A leucine on an exposed strand lay at the centre of this site on an ACT domain-containing protein from Coriobacteriia. Its backbone paired with a strand of a 74-residue minibinder, while its side chain met both that strand and a binder helix. All structures and binding outcomes here came from computed predictions, not measurements.

Target sequence: MESAMIDQLTVCLPNEPGKLAQMSRAMGANNIQIHALMVADTTDFGIIRIVCDRPQDALSLLLGLGYDATLTQVVGIEVSDVPGGLGVLLDHLASADLNVEYAYTCPMGGRTVDIVKVTGEPLAIKLRESGLMMVSAEELCTPRQIV

Starting binder: GSEEEFEKRANELSEAVAEELDEEGFGDAKFNVQVFENGEDVIFAVGIYAEDTETMLKMAEIAMRVIQEFAEAR

The predicted pose of the binder on its target:
């Protein structure tokens, strides 16, 4: 089984009022469904990280509107929904000799999937040997298999 | 140590985000907070958990505002 990488939308926003709201309206008007979201601030700008159902379309939309956007490859990892679960995942990845740049959670109706930016060489082999339960982009887009 | 300082800062940010979300009508919202260093910068991040896109985006607007105010205070 090949490694299942997920395309995450990464948007850098200037610290200007209304830019996030404008982005939000554009994504909604184009029926883009968000599965997971993280916001972060650096000294110079804000960062929005989004896993959604149509990342290529979302990227094209935002670039056409003048946003500073790109796609970043991340992994989805199914975890237990317990307190401190992210810390347990980070320890597991470290023991597999994988580096984590950031992580956040994607709720999937009865499952917990963490979205993680990992690096390591060779990445696919280390992920497979880690024993973690990988979740593909296709699985994120079909959590609504009921109703 | 510095680990204790980041945990304290994360708890302070978490409390601020929770208060603002509650005031805006998202009192039952779920989120997590991370505070860490990247070089000489301190990074504040909020992961948002909601089942619908509109709610996630509204929570993101609120959280970003709180993060920016929190970072400027320190």

In the starting design, the first baseline, Phe44, Val46 and Ile48 of the binder's second strand made backbone hydrogen bonds to target Asp41, Val39 and Leu37, respectively. The binder's second helix covered a neighbouring nonpolar surface that included target Leu20, Ile34, Leu37 and Val39.

When isoleucine 48 to valine and glutamate 61 to lysine were introduced, predicted binding weakened sharply. Binder Ile48 had rested against target Leu37, and Glu61 against target Leu20 and Ala21. The mutant could not be placed reliably, so the effects of a shorter side chain and a reversed charge remained unresolved.

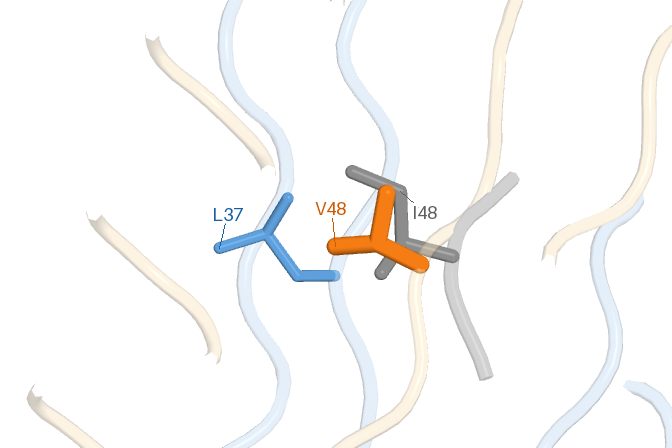
Isoleucine 48 to valine beside target Leu37, with the old side chain gray, the new one orange and the target blue. The close-ups each come from a single predicted structure, whose polar contacts are dashed; the description keeps to bonds found in a majority of the models.

The sequence containing valine 46 to isoleucine and alanine 60 to valine was predicted to bind far more loosely. Val46 had paired with target Val39, and Ala60 had touched target Leu37. No dependable pose emerged, though the two larger residues may have crowded the interface.

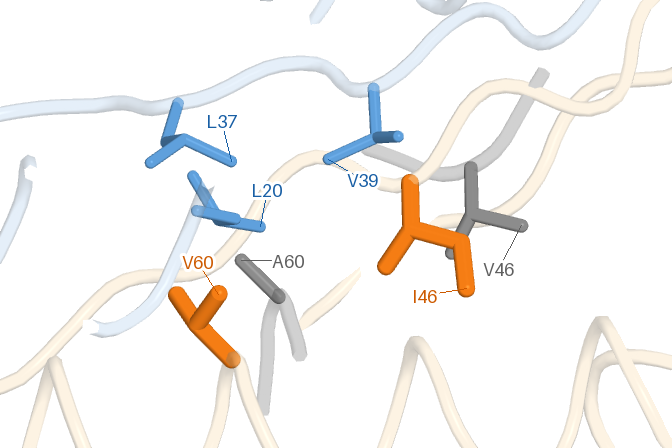
Valine 46 to isoleucine and alanine 60 to valine, with target Leu20, Leu37 and Val39.

For valine 46 to leucine with glutamate 61 to valine, the computed effect was unfavorable. Both positions kept their partners, and Leu46 added packing against target Val39. However, binder Gln34 lost its hydrogen bond to target Ala103, and Met64 left target Ala40 and Ile48, suggesting a disturbed fit elsewhere.

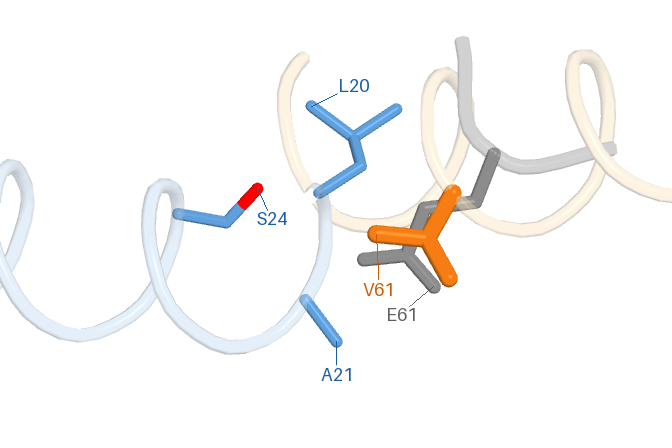
Glutamate 61 to valine, with target Leu20, Ala21 and Ser24.

Leucine 57 to histidine came with alanine 60 to valine, and the predicted verdict was a large loss. These helix positions had covered target Ser24, Ile34 and Leu37. The mutant's placement was uncertain, but a polar ring plausibly made a poor substitute for leucine there.

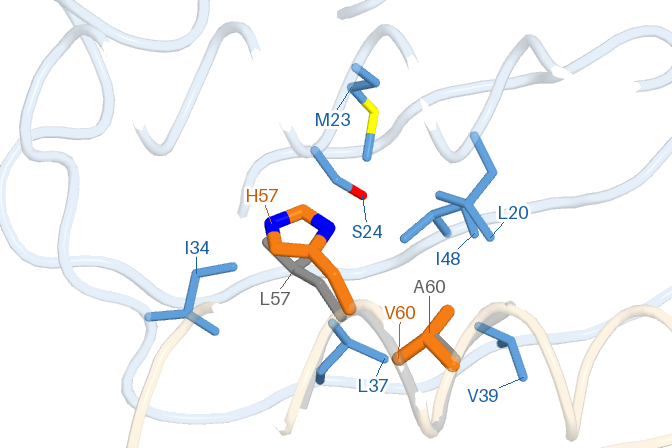
Leucine 57 to histidine and alanine 60 to valine, overlaid on the earlier pose near target Ser24, Ile34 and Leu37.

The prediction for phenylalanine 44 to arginine with leucine 57 to histidine was strongly unfavorable. Phe44 had bonded to target Asp41 through its backbone, and with no trustworthy pose, nothing showed arginine reaching that acid. Both His57 mutants fared badly, but neither isolated the swap.

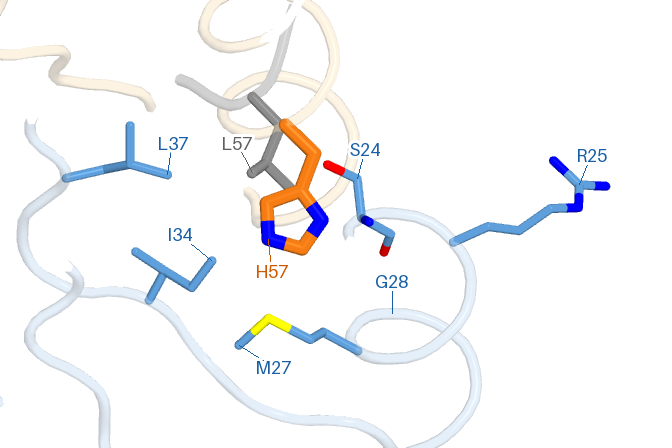
Leucine 57 to histidine, with target Ser24, Met27, Ile34 and Leu37.

The mutant with lysine 30 to glutamate and glutamine 68 to arginine lost much of its predicted affinity. Arg68 still touched target Asn15 but lacked glutamine's hydrogen bond, and binder Met64 left target Ala40. On the first strand, Glu30 only grazed target Pro107, apparently little compensation.

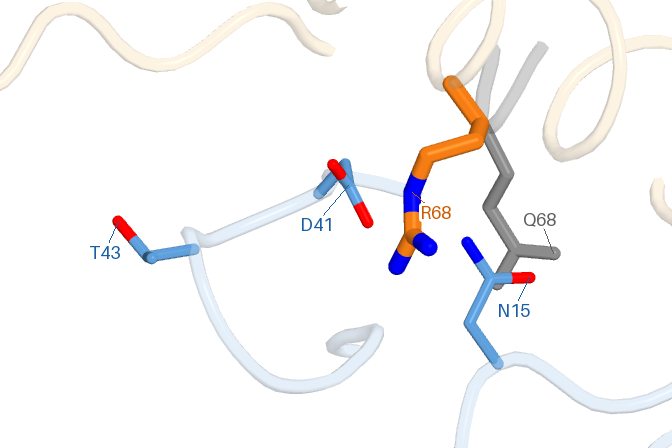
Glutamine 68 to arginine, with target Asn15, Asp41 and Thr43.

When tyrosine 49 to serine and methionine 64 to tyrosine were introduced, predicted binding improved, and both entered the baseline. Strand position 49 shifted from target Thr105 to Pro107. Helix position 64 kept target Gly46 and traded Val39, Ala40 and Ile48 for Leu13 and Leu20. The ring may have suited those leucines, though either swap could have contributed.

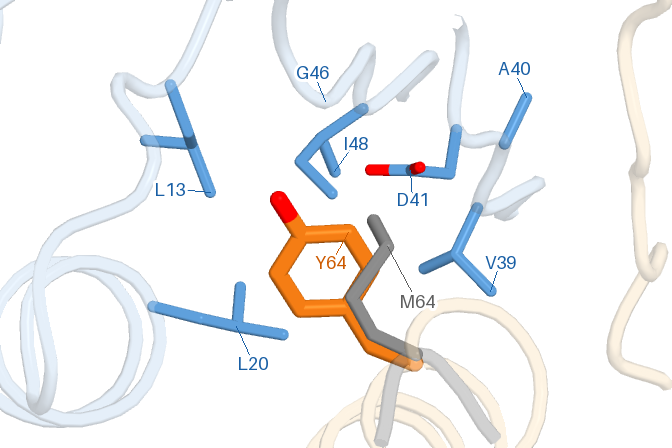
Methionine 64 to tyrosine, with target Leu13, Leu20, Val39 and Gly46.

The sequence containing alanine 45 to valine and leucine 57 to methionine bound far more loosely in the model. Val45 kept target Met38 but lost Ala40, while Met57 retained leucine's partners. Branching close to the backbone may have hindered the paired strands, although the contacts changed little for so large a drop.

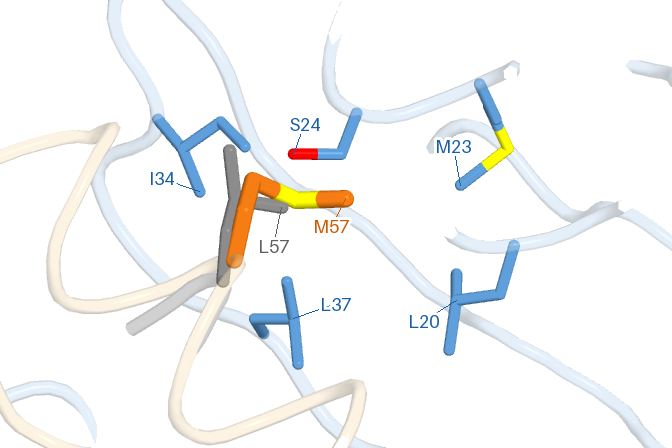
Leucine 57 to methionine, with target Ser24, Ile34 and Leu37.

For glycine 47 to phenylalanine with tyrosine 64 to phenylalanine, the predicted effect was unfavorable. Phe47 lay against target Met38 and Tyr104, which glycine had hardly reached. Yet Phe64 lost target Leu13, and binder Ala45 and Ser49 lost target Met38 and Pro107, so the new packing seemingly did not repay the old.

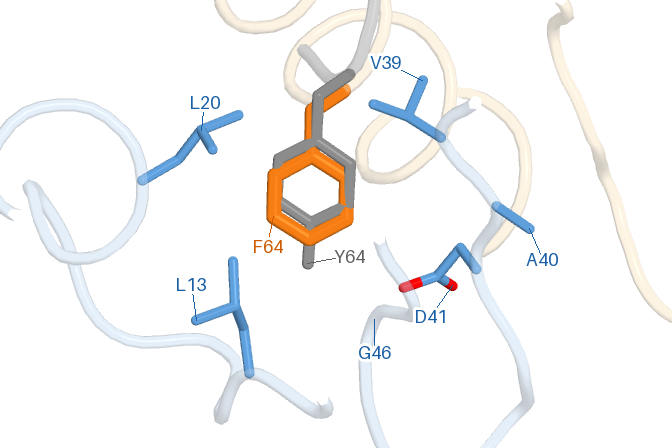
Tyrosine 64 to phenylalanine, with target Leu13, Leu20 and Gly46.

Aspartate 41 to glutamate came with isoleucine 43 to valine, and the computed verdict was roughly neutral. Binder Glu41 kept the hydrogen bond to target Thr43, added one to its backbone and leaned on Thr42 and Thr43. Binder Val43 gave up target Thr42, perhaps cancelling that gain. Neither swap was kept.

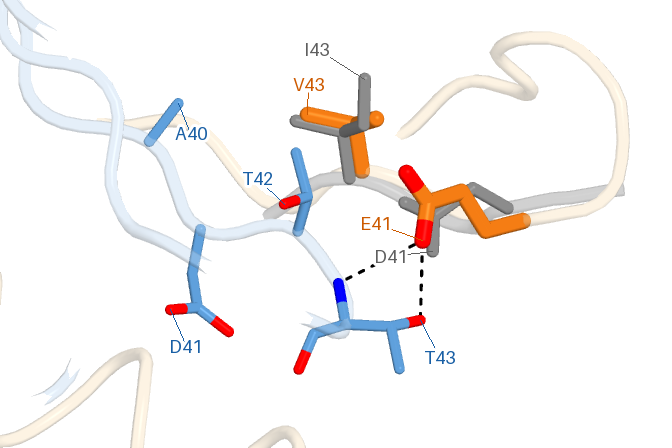
Aspartate 41 to glutamate and isoleucine 43 to valine, with target Thr42 and Thr43.

The prediction for methionine 56 to histidine with leucine 57 to alanine was strongly unfavorable. Met56 had spanned target Ile34 through Leu37, with Leu57 alongside on target Ser24 and Ile34. No reliable complex was obtained, possibly because the helix had shed too much nonpolar surface.

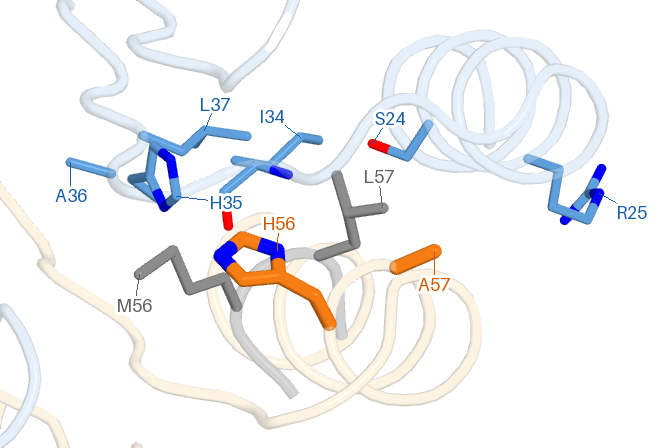
Methionine 56 to histidine and leucine 57 to alanine, with target Ser24, Ile34, His35 and Leu37.

The mutant with valine 46 to methionine and alanine 50 to leucine lost a great deal of modelled affinity. The backbone at position 46 paired with target Leu37 instead of Val39, suggesting that the strand had slipped. Binder Ala45 and Ser49 lost their packing, and loop residue Leu50 found no lasting partner.

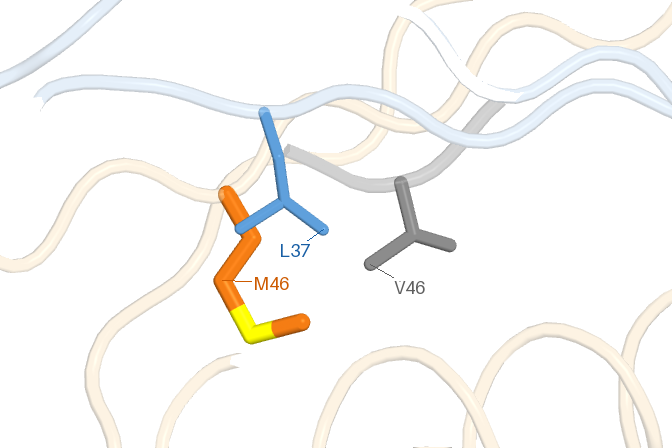
Valine 46 to methionine near target Leu37, with the old binder overlaid on the new pose.

When phenylalanine 44 to histidine and alanine 45 to isoleucine were introduced, predicted binding weakened. His44 preserved the backbone bond to target Asp41, but Ile45, branched like valine, lost target Ala40. Binder Met56 left target Leu37, and Tyr64 exchanged target Leu13 for a hydrogen bond to Asn15.

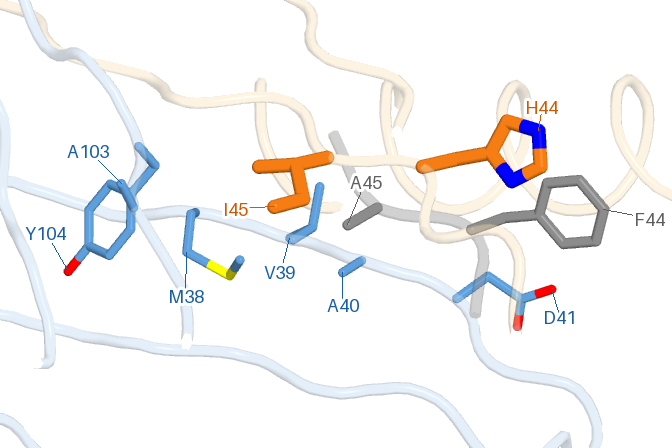
Phenylalanine 44 to histidine and alanine 45 to isoleucine, with target Met38, Ala40 and Asp41.

The sequence containing asparagine 32 to glutamate and alanine 45 to glutamine was predicted to bind more tightly, and became the baseline. On the first strand, Glu32 hydrogen-bonded to target Thr105, which the shorter asparagine had only brushed. Gln45 kept both target Met38 and Ala40, perhaps because it is unbranched near the backbone. Neither swap could be credited alone.

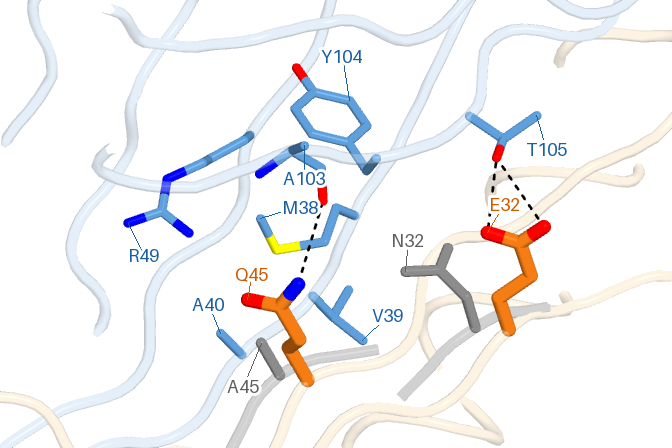
Asparagine 32 to glutamate and alanine 45 to glutamine, with target Met38, Ala40 and Thr105.

For glutamate 61 to aspartate with arginine 74 to phenylalanine, the computed effect was highly unfavorable. The shorter Asp61 scarcely reached target Leu20 and Ala21 and lost a hydrogen bond to Ser24. At the binder's end, Phe74 replaced neither arginine's salt bridge to target Asp41 nor its bond to the Thr42 backbone.

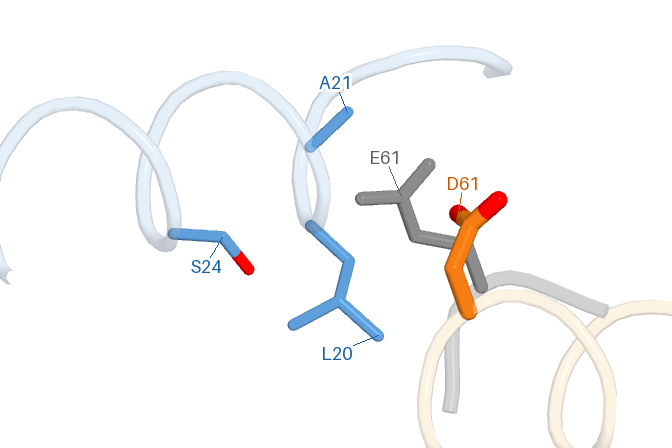
Glutamate 61 to aspartate, with target Leu20, Ala21 and Ser24.

Leucine 57 to methionine came with arginine 74 to threonine, and the predicted verdict was a loss. Met57 still met target Ser24 and Ile34, but Thr74 held nothing steadily, and binder Asp41 lost its bond to the target Thr43 backbone. New hydrogen bonds from binder Tyr64 and Gln68 apparently did not compensate.

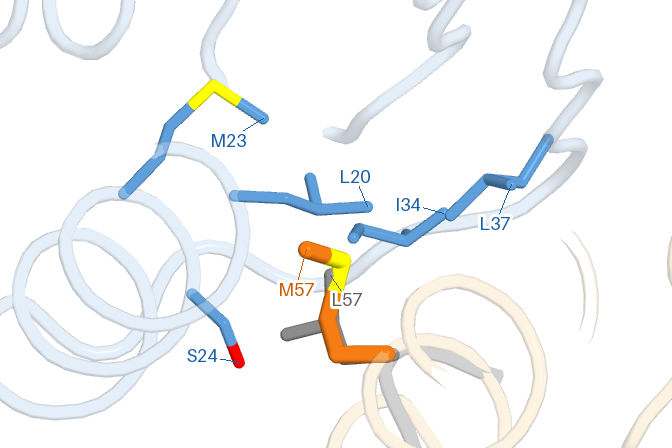
Leucine 57 to methionine, with target Leu20, Ser24 and Ile34.

The prediction for leucine 57 to phenylalanine with tyrosine 64 to valine was strongly unfavorable. Phe57 spread onto target Leu20, Met23, Met27 and Leu37, while Val64 abandoned tyrosine's partners for target Val39. Hydrogen bonds to target Ser24, Thr105 and the Thr43 backbone also disappeared. Broader packing at one position seemingly could not offset these losses.

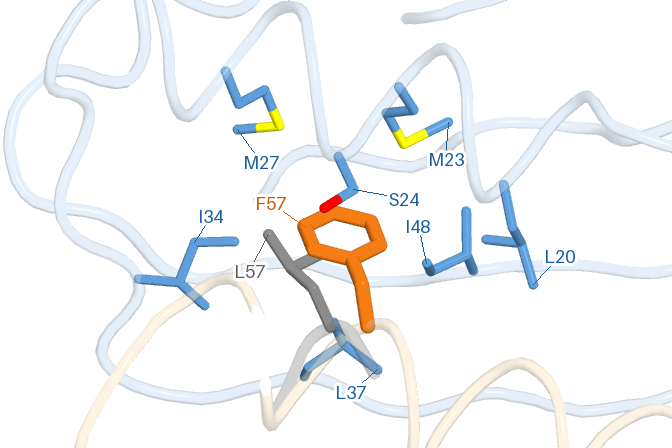
Leucine 57 to phenylalanine, with target Leu20, Met23, Met27 and Ile34.

The mutant with alanine 71 to glycine and arginine 74 to valine lost predicted affinity. Neither new residue engaged the target steadily, so the salt bridge vanished, and glycine may have loosened the helix end. Binder Asp41 lost its bonds to target Thr43, while Gln34 replaced Glu32 in bonding to target Thr105.

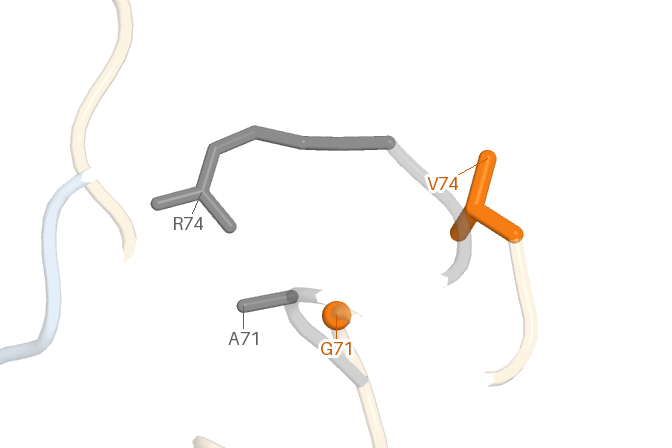
Alanine 71 to glycine and arginine 74 to valine, with the old binder overlaid on the new pose and no target residue near enough to draw.

The best design carried asparagine 32 to glutamate, alanine 45 to glutamine, tyrosine 49 to serine and methionine 64 to tyrosine. Its predicted binding was far better than that of the starting design, and its interface was modelled with confidence.

Final binder: GSEEEFEKRANELSEAVAEELDEEGFGDAKFEVQVFENGEDVIFQVGISAEDTETMLKMAEIAYRVIQEFAEAR

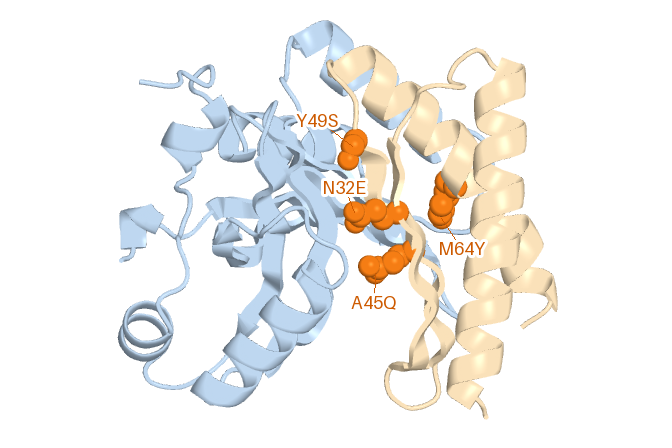
The final complex, with the target pale blue, the binder pale orange and the changed side chains as orange spheres.

Overall, the predictions favored a binder strand whose positions 44, 46 and 48 paired with target Asp41, Val39 and Leu37, with alanine or glutamine at 45 over target Met38 and Ala40. On the helix, they favored nonpolar Met56 and Leu57 and a small Ala60 over target Ile34 and Leu37, with Tyr64 against target Leu13 and Leu20 and its companion swap, Ser49, on the strand. Around this core, binder Glu32, Asp41, Glu61 and Arg74 supplied polar links to target Thr105, Thr43, Ser24 and Asp41, respectively.

Because swaps came in pairs, the cautions were inferences. The predictions disfavored mutants with valine or isoleucine at binder position 45, larger residues at 46 or 60, a small residue at 64, or any of the replacements tried for Leu57, Glu61 and Arg74.